# Side-chain swaps in a minibinder against SecA

The target is the bacterial preprotein translocase subunit SecA.

Target sequence: MIGTVLKKVIGSKNERDLKKLQPLVACINDLEAEVNKLKDHQLQAKTPEFKERIERGEPLDEILPEAFAVVRETSRRVLGERHFDAQLIGGIVLHKGKIAEMKTGEGKTLASTLPAYINALK

Starting binder: MSDDEFKASVRSDKNGNRVKIRVSKSGELHYAKAKSLKEGVRKAKRFFRLLGLPVPKEFDELEKKL

Co-folded model of the target and the binder:
């Protein structure tokens, strides 16, 4: 019942809140071409790079667009499943500890890989 | 704080073979399909490897059984 009520109430607010996330989604999407060109070992090297930046005090939110782009490309190469915009937004919302409203099926699970990766970098 | 754990599992059920990535210890979510359990394990291992993360040892054990 809670999920149903949240869908009804969040419908219009969710659209306004989601529009505020569009610049972040655009940033993730702008990174796609360069990340797509990375060889496997270059893609793998992003994780220790991110960990080093975090150790130096860089906020996770500043690393987030590049980290999401890396997870998306990994998913595309390995699983044949590319995160689309709603899944990126779902990942951002989950990362911030909020409830993500997503359609049933495989998209909900794929979105969860995004915040899981971010947390693994700590 | 450490509730979110980056894990995966591979299983076969009436919906086919699946690779699931789990965000937390409290639940499992479906992630992707695979043509066989062996392919599912290979995908899971490659997923961790390509992200530069340690491959969970349970996949090595499962692979030995398949």

All structures and binding changes here come from a computational model, not from measurement.

## Leu29 to Ile, Tyr31 to Val, Lys33 to Met, Phe47 to Tyr

Problem: Binder Leu29 and Tyr31 rest on target Thr109, and Lys33 grazes Glu81. In the binder's helix, Phe47 meets target Thr74, Ser75, Val78, Leu79 and Thr113. Does this variant lose predicted affinity?

Solution: No, predicted affinity is about preserved, and the starting design stays. Tyr47 keeps target Thr74, Val78 and Leu79, while the swapped strand residues make little contact. Retaining an aromatic ring probably preserves the packing that matters.

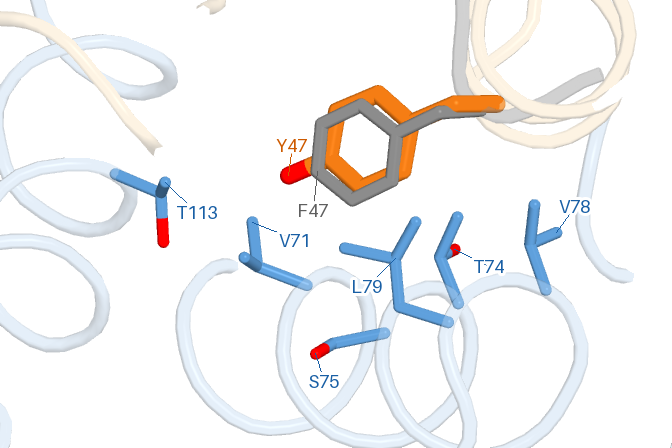
Phe47 to Tyr near target Thr74, Val78 and Leu79, with the old side chain gray, the new one orange and target residues blue. The close-ups each come from a single predicted structure, whose polar contacts are dashed; the text goes by what most predictions agree on, which may be fewer bonds.

## Ala32 to Thr, Phe47 to Asp

Problem: Binder Ala32 touches target Leu79, part of the patch under Phe47. Is this variant predicted to be the better binder?

Solution: No, it is predicted far worse, with no reliable placement on the target. Putting a carboxylate in a largely nonpolar patch is the likely cost, though Thr32 may contribute.

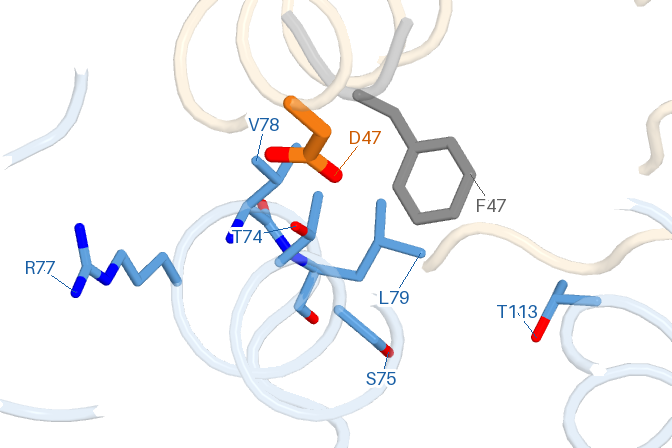
Phe47 to Asp, overlaid on the earlier pose, near target Thr74, Val78 and Leu79.

## Val23 to Ala, Leu29 to Phe

Problem: On the binder's strands, Val23 grazes target Ser112 and Leu29 lies against Thr109. Characterise the swaps' effect on binding.

Solution: Neutral: predicted binding is essentially unaltered, and neither swap is kept. Ala23 meets target Ser112 and Thr113, and the Phe29 backbone hydrogen-bonds to Thr109. Binder Phe47 loses target Thr113, so gains and losses may cancel.

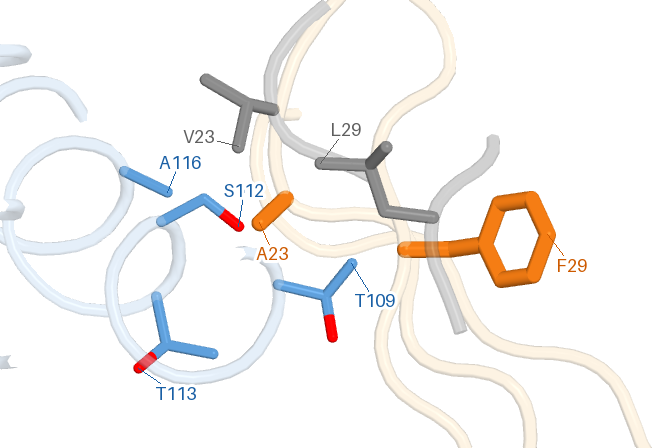
Val23 to Ala and Leu29 to Phe beside target Thr109, Ser112 and Thr113.

## Arg18 to Glu, Leu50 to Phe

Problem: Binder Arg18 forms a salt bridge with target Glu106, and helical Leu50 nestles among target Asp40, Leu43, Thr74, Arg77 and Val78. Do the swaps reduce affinity?

Solution: Yes, they reduce predicted affinity, and the pose is uncertain. Glu18 could repel target Glu106, and a rigid ring may fit the leucine's pocket poorly.

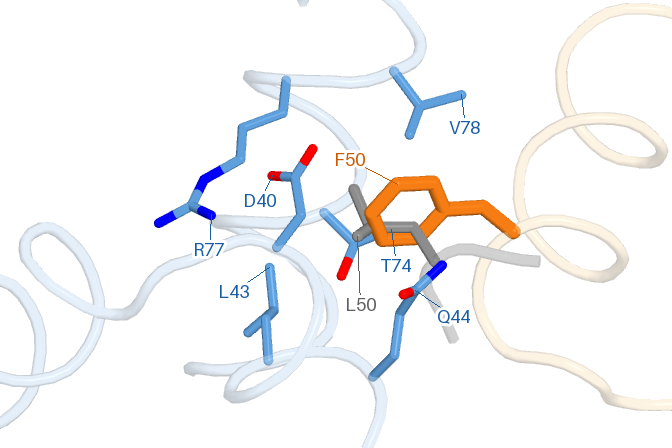
Leu50 to Phe among target Asp40, Leu43, Thr74 and Val78.

## Lys43 to Met, Phe47 to Met

Problem: Binder Lys43 skims target Val78 and Leu79, which Phe47 covers from one helical turn away. Does this variant lose affinity?

Solution: Yes, predicted affinity is lost. Met43 settles against target Leu79, but Met47 misses Thr113, and binder Arg49 loses its backbone hydrogen bond to target Gln44. A flexible chain may fill this patch less well than a ring.

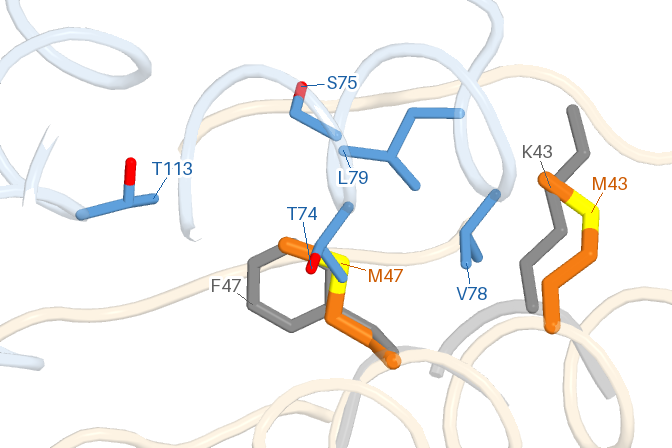
Phe47 to Met and Lys43 to Met near target Val78, Leu79 and Thr113.

## Phe6 to Tyr, Lys43 to Leu

Problem: Phe6, on the binder's first strand, rests on target Ala116, while Lys43 skims Val78 and Leu79. Is this variant predicted to be the better binder?

Solution: No, it is predicted worse. Tyr6 meets target Leu94 instead, and Leu43 meets Leu79. Binder Ala32 loses its packing against target Leu79 and Arg46 its salt bridge to Asp40, suggesting a costly shift in pose.

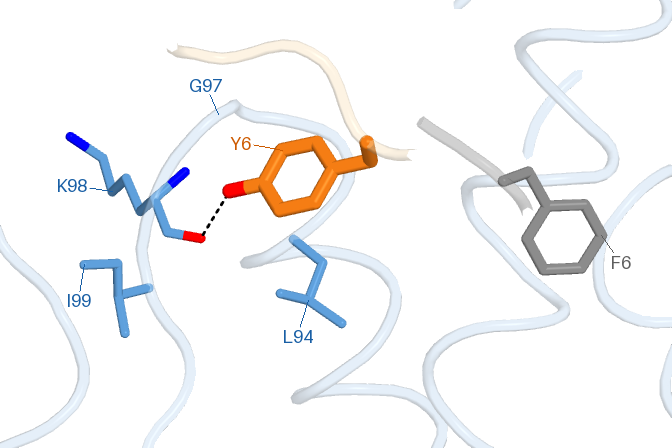
Phe6 to Tyr near target Leu94 and Ile99, with the old binder overlaid on the new pose.

## His30 to Ser, Arg49 to Asn

Problem: The backbones of binder His30 and Arg49 hydrogen-bond to target Thr109 and Gln44, respectively. Characterise the swaps' effect on binding.

Solution: Neutral: modelled binding hardly changes, so the starting design stays. Asn49 keeps the backbone bond and adds a hydrogen bond to target Gln44. Ser30 only brushes the target, but the backbone of binder Glu28 now bonds to target Thr109, perhaps compensating.

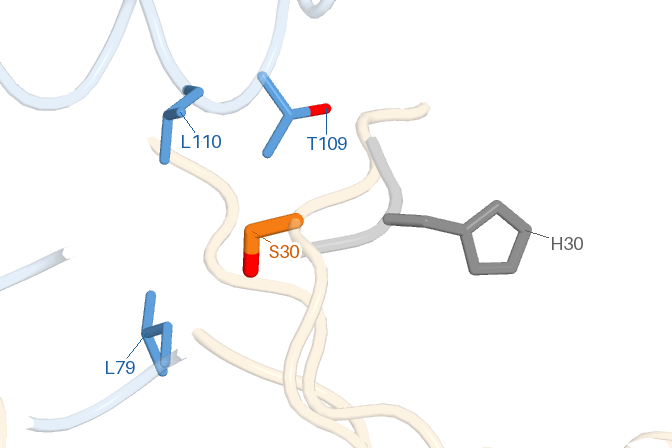
His30 to Ser near target Thr109 and Leu110, with the old binder overlaid on the new pose.

## Phe47 to Ala, Leu51 to Phe

Problem: Binder Phe47 covers the patch around target Val78. Binder Leu51 lies against target Val71, Thr74 and Tyr117, its backbone bonded to target Thr47. Do the swaps reduce affinity?

Solution: Yes, predicted affinity falls sharply, and no dependable pose emerges. Alanine probably leaves a cavity that extra bulk one turn away cannot fill.

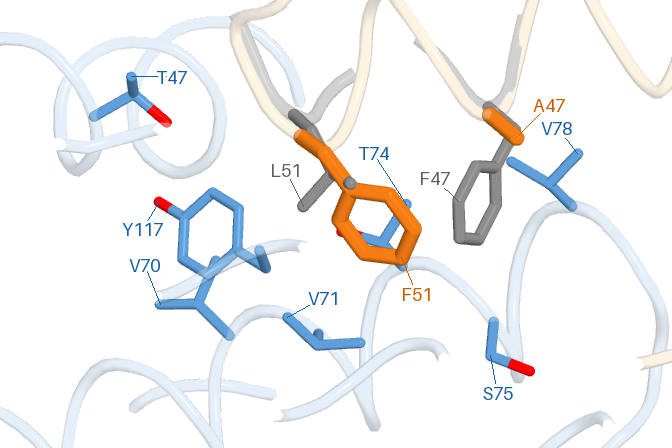
Leu51 to Phe and Phe47 to Ala, overlaid on the earlier pose, near target Val71, Val78 and Tyr117.

## Leu29 to Arg, Leu50 to His

Problem: Binder Leu29 touches target Thr109, and Leu50 fills the pocket lined by target Leu43, Thr74 and Val78. Does this variant lose affinity?

Solution: Yes, much predicted affinity is lost, and the binder cannot be placed reliably. Burying polar histidine in place of leucine is a plausible cause, though Arg29 may share the blame.

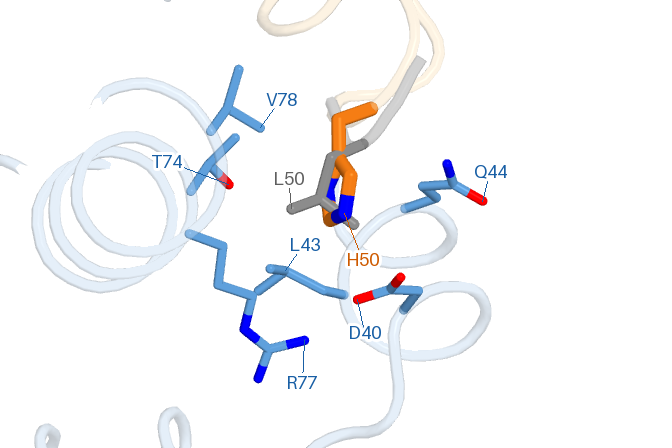
Leu50 to His among target Leu43, Thr74 and Val78.

## Ile21 to Gln, Lys43 to Val, Arg49 to His, Gly52 to Thr

Problem: Binder Ile21 makes no lasting target contact. Lys43 skims target Val78 and Leu79, the Arg49 backbone bonds to target Gln44, and Gly52 grazes Gln44 and Thr47. Is this variant predicted to be the better binder?

Solution: No, it is predicted worse. The pose is too uncertain for contacts to explain why, although replacing glycine just after a helix could strain the turn.

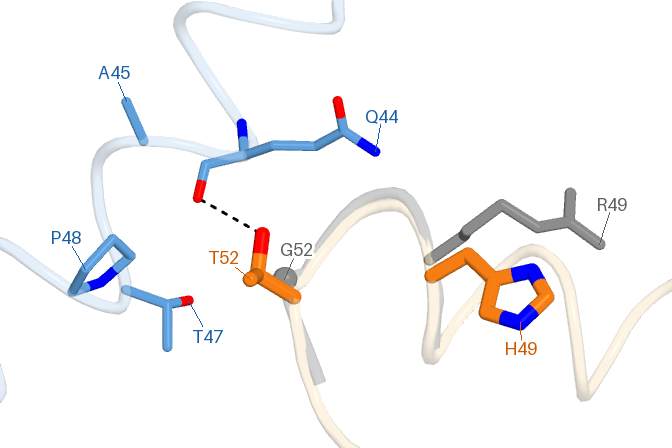
Gly52 to Thr and Arg49 to His beside target Gln44 and Thr47.

## Lys43 to Gln, Arg46 to Ser, Leu51 to Ala, Leu53 to Ala

Problem: Binder Arg46 pairs with target Asp40, bonds to the Arg77 backbone and touches Val78, which binder Lys43 skims. Binder Leu51 and Leu53 together cover target Val71, Thr74, Tyr117 and Ala120. Characterise the swaps' effect on binding.

Solution: Strongly unfavourable: predicted binding suffers greatly, with no trustworthy pose. Removing a salt bridge and so much nonpolar surface together probably leaves too little grip.

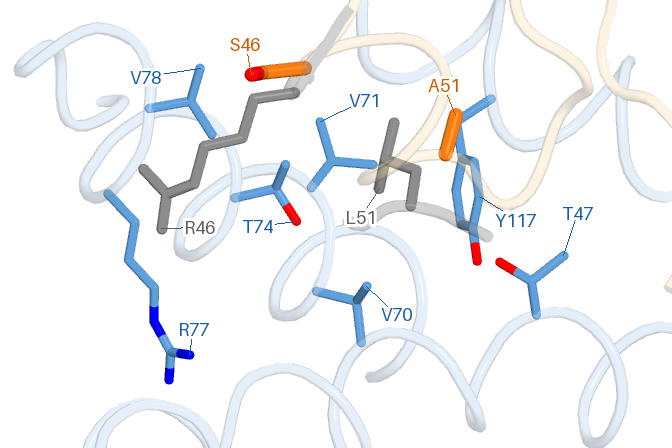
Leu51 to Ala and Arg46 to Ser, overlaid on the earlier pose, near target Val71, Arg77 and Tyr117.

## Glu28 to Tyr, Leu29 to Phe, His30 to Phe, Arg49 to Glu

Problem: Binder Glu28 has no stable target partner. Leu29 and the His30 backbone engage target Thr109, and the Arg49 backbone bonds to target Gln44. Do the swaps reduce affinity?

Solution: No, they raise predicted affinity, and all carry forward in the best design so far. Tyr28 lies across target Ser112, Pro115 and Ala116, and Phe30 reaches Leu79 and Thr113. Phe29 makes only glancing contact, and Glu49 keeps the backbone bond. New aromatic packing likely explains the gain, though no swap is isolated.

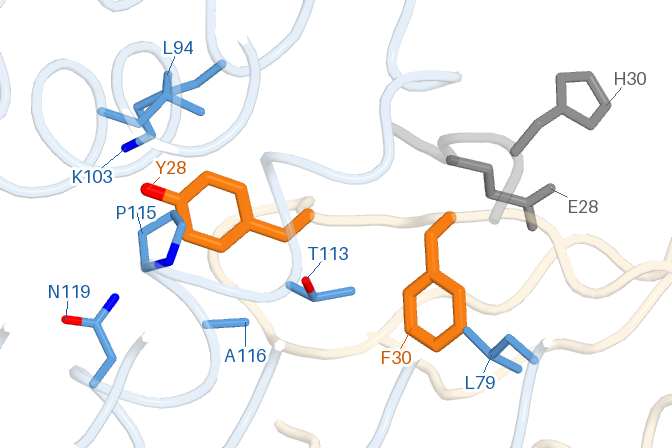
His30 to Phe and Glu28 to Tyr near target Leu79, Thr113 and Pro115, with the old binder overlaid on the new pose.

## Phe29 to Ser, Phe47 to Ala, Leu51 to Met, Gly52 to Glu

Problem: Binder Phe29 grazes target Thr109 and Ser112, and Gly52 grazes Gln44 and Thr47. Binder Phe47 and Leu51 pack around target Thr74. Does this variant lose affinity relative to the best design so far?

Solution: Yes, the predicted loss is large and the pose unresolved. Removing the Phe47 ring is the main suspect, since the earlier Ala47 variant also fares very poorly.

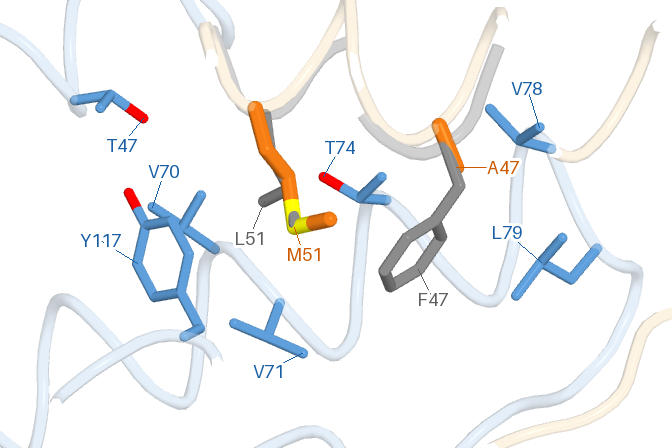
Leu51 to Met and Phe47 to Ala near target Thr74, Val78 and Tyr117.

## Ala32 to Met, Leu50 to Tyr

Problem: Binder Ala32 now just brushes target Leu79, while Leu50 occupies the pocket between target Leu43 and Arg77. Is this variant predicted to be the better binder?

Solution: No, it is predicted worse. Met32 presses against target Leu79, and Tyr50 hydrogen-bonds to target Asp40 but loses Leu43 and Arg77. Binder Arg46 gives up its salt bridge to Asp40, so the new bond may displace a more useful interaction.

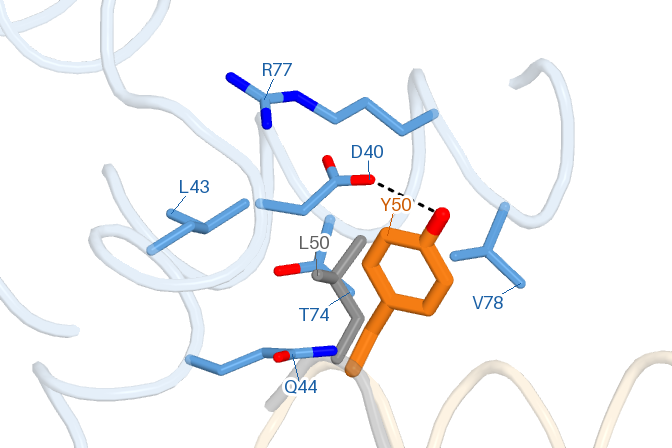
Leu50 to Tyr among target Asp40, Leu43 and Arg77.

## Arg11 to Lys, Leu51 to Met

Problem: Binder Arg11 has no persistent target contact, while Leu51 touches target Val71, Thr74 and Tyr117. Characterise the swaps' effect on binding.

Solution: Neutral: computed binding is about the same, and neither swap is kept. Met51 retains those contacts and the backbone bond to target Thr47, and adds Val70. The site apparently accepts a flexible nonpolar chain of similar size.

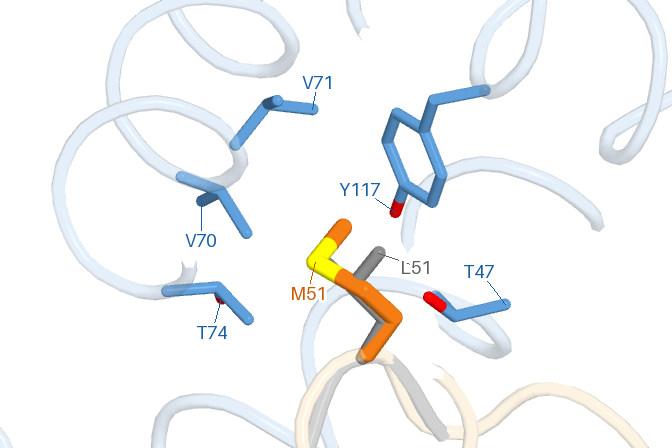
Leu51 to Met against target Val70, Val71, Thr74 and Tyr117.

## Phe30 to Leu, Leu50 to Ile, Leu51 to Val, Leu53 to Phe

Problem: Binder Phe30 touches target Leu79 and Thr113, while the three leucines cover a surface including target Leu43, Val71, Arg77, Val78 and Tyr117. Do the swaps reduce affinity?

Solution: Yes, they reduce predicted affinity. Leu30 and Phe53 keep their positions' partners, but Ile50 loses target Arg77 and Val78, Val51 loses Val71, and binder Tyr28 slips off target Pro115 and Ala116. Side chains that branch near the backbone may lack reach here, and they generally suit helices less well.

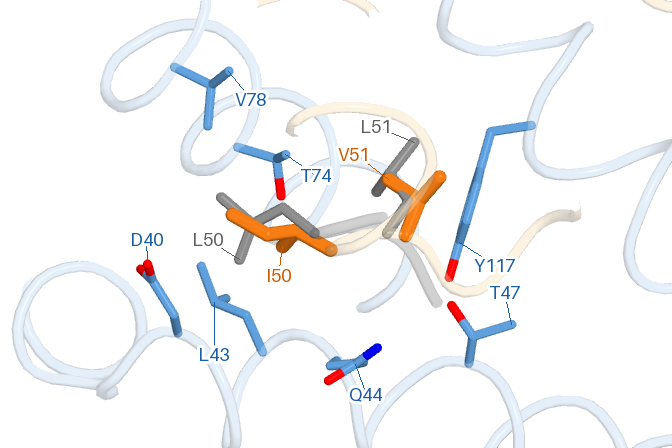
Leu50 to Ile and Leu51 to Val near target Leu43, Thr74 and Tyr117.

## Phe30 to Met, Leu53 to Ala

Problem: Binder Phe30 bridges target Leu79 and Thr113, and loop residue Leu53 rests on target Tyr117 and Ala120. Does this variant lose affinity?

Solution: Yes, predicted affinity is lost. Met30 keeps only target Thr113, which binder Phe47 lets go, and Ala53 makes no lasting contact. Less buried nonpolar surface is the likely reason.

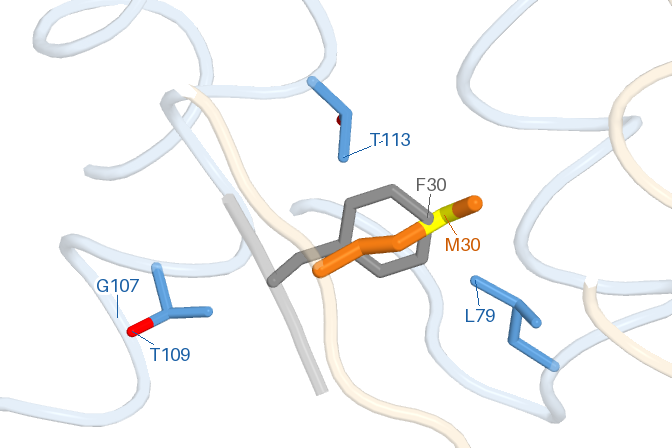
Phe30 to Met near target Leu79 and Thr113.

## Val23 to Leu, Tyr28 to Val, Phe29 to His, Glu49 to Asn

Problem: Binder Val23 touches target Ala116, and Tyr28 spans Ser112, Pro115 and Ala116. Binder Phe29 grazes target Thr109 and Ser112, and the Glu49 backbone bonds to Gln44. Is this variant predicted to be the better binder?

Solution: No, it is predicted comparable and is not kept. Leu23 and His29 change little, while Val28 retains only target Ser112. Added hydrogen bonds, from Asn49 to target Gln44 and from binder Arg46 to the target's Arg77 backbone, may offset the lost packing.

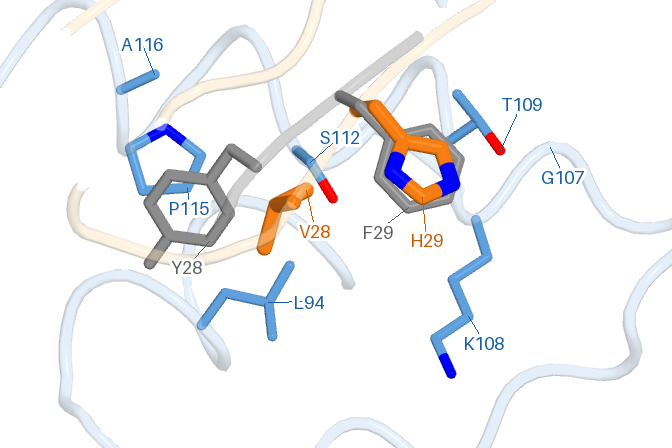
Tyr28 to Val and Phe29 to His near target Thr109, Ser112 and Pro115.

## Phe30 to Trp, Tyr31 to Trp

Problem: Binder Phe30 lies against target Leu79 and Thr113, while Tyr31 only brushes target Glu81. Characterise the swaps' effect on binding.

Solution: Strongly favourable: predicted binding improves greatly, and both swaps are kept. Trp30 spreads over target Ser112, Thr113 and Ala116, whereas Trp31 just grazes Leu79 and Glu81. The broader ring at position 30 plausibly helps by covering a full turn of the target helix, though neither swap is tested alone.

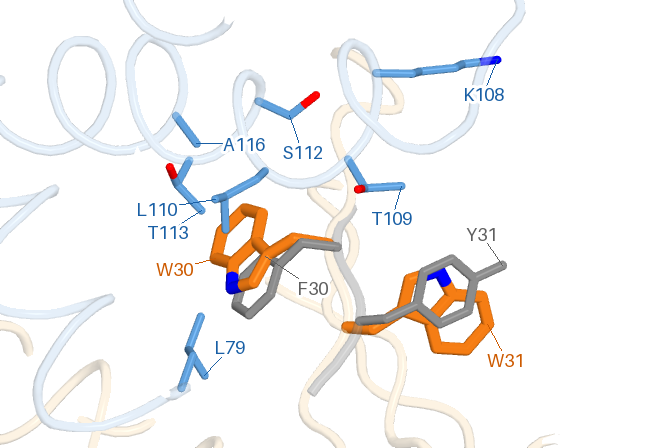
Phe30 to Trp and Tyr31 to Trp near target Leu79, Ser112, Thr113 and Ala116.

## The final design and what SecA wants

The best design overall carries Glu28 to Tyr, Leu29 to Phe, His30 to Trp, Tyr31 to Trp and Arg49 to Glu. It is predicted to bind far better than the start, with a confidently modelled interface.

Final binder: MSDDEFKASVRSDKNGNRVKIRVSKSGYFWWAKAKSLKEGVRKAKRFFELLGLPVPKEFDELEKKL

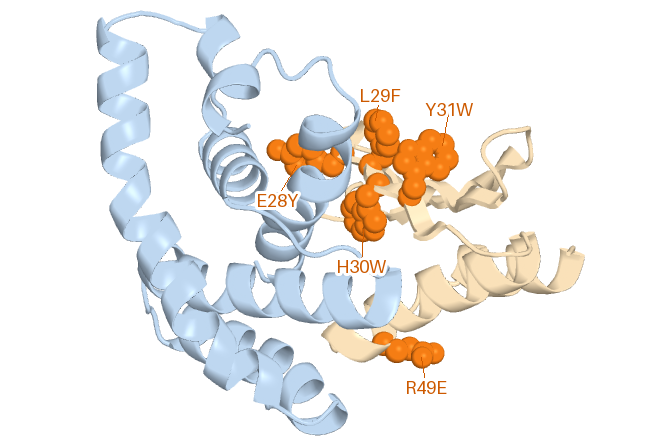
The final complex, with the target pale blue, the binder pale orange and side chains that differ from the start as orange spheres.

On the binder's helix and the following loop, the predictions favour nonpolar anchors. Position 47 suits an aromatic ring against target Thr74 and Leu79, and position 50 suits leucine between target Leu43 and Val78. Position 51 takes leucine or methionine near target Val71, and position 53 a sizeable nonpolar chain over target Tyr117 and Ala120. Alongside them, binder Arg46 supplies a salt bridge to target Asp40.

On the third strand, the predictions favour tryptophans at 30 and 31, with Trp30 covering target Ser112, Thr113 and Ala116. Binder Tyr28 packs nearby and, in the final model, hydrogen-bonds to the backbone of target Leu94. Binder positions 29 and 49 are more permissive, the latter probably because it bonds through its backbone.

The predictions disfavour variants with alanine, aspartate or methionine at 47, rings or isoleucine at 50, or shortened chains at 51 and 53. Each of these swaps comes with others, so its individual cost remains an inference.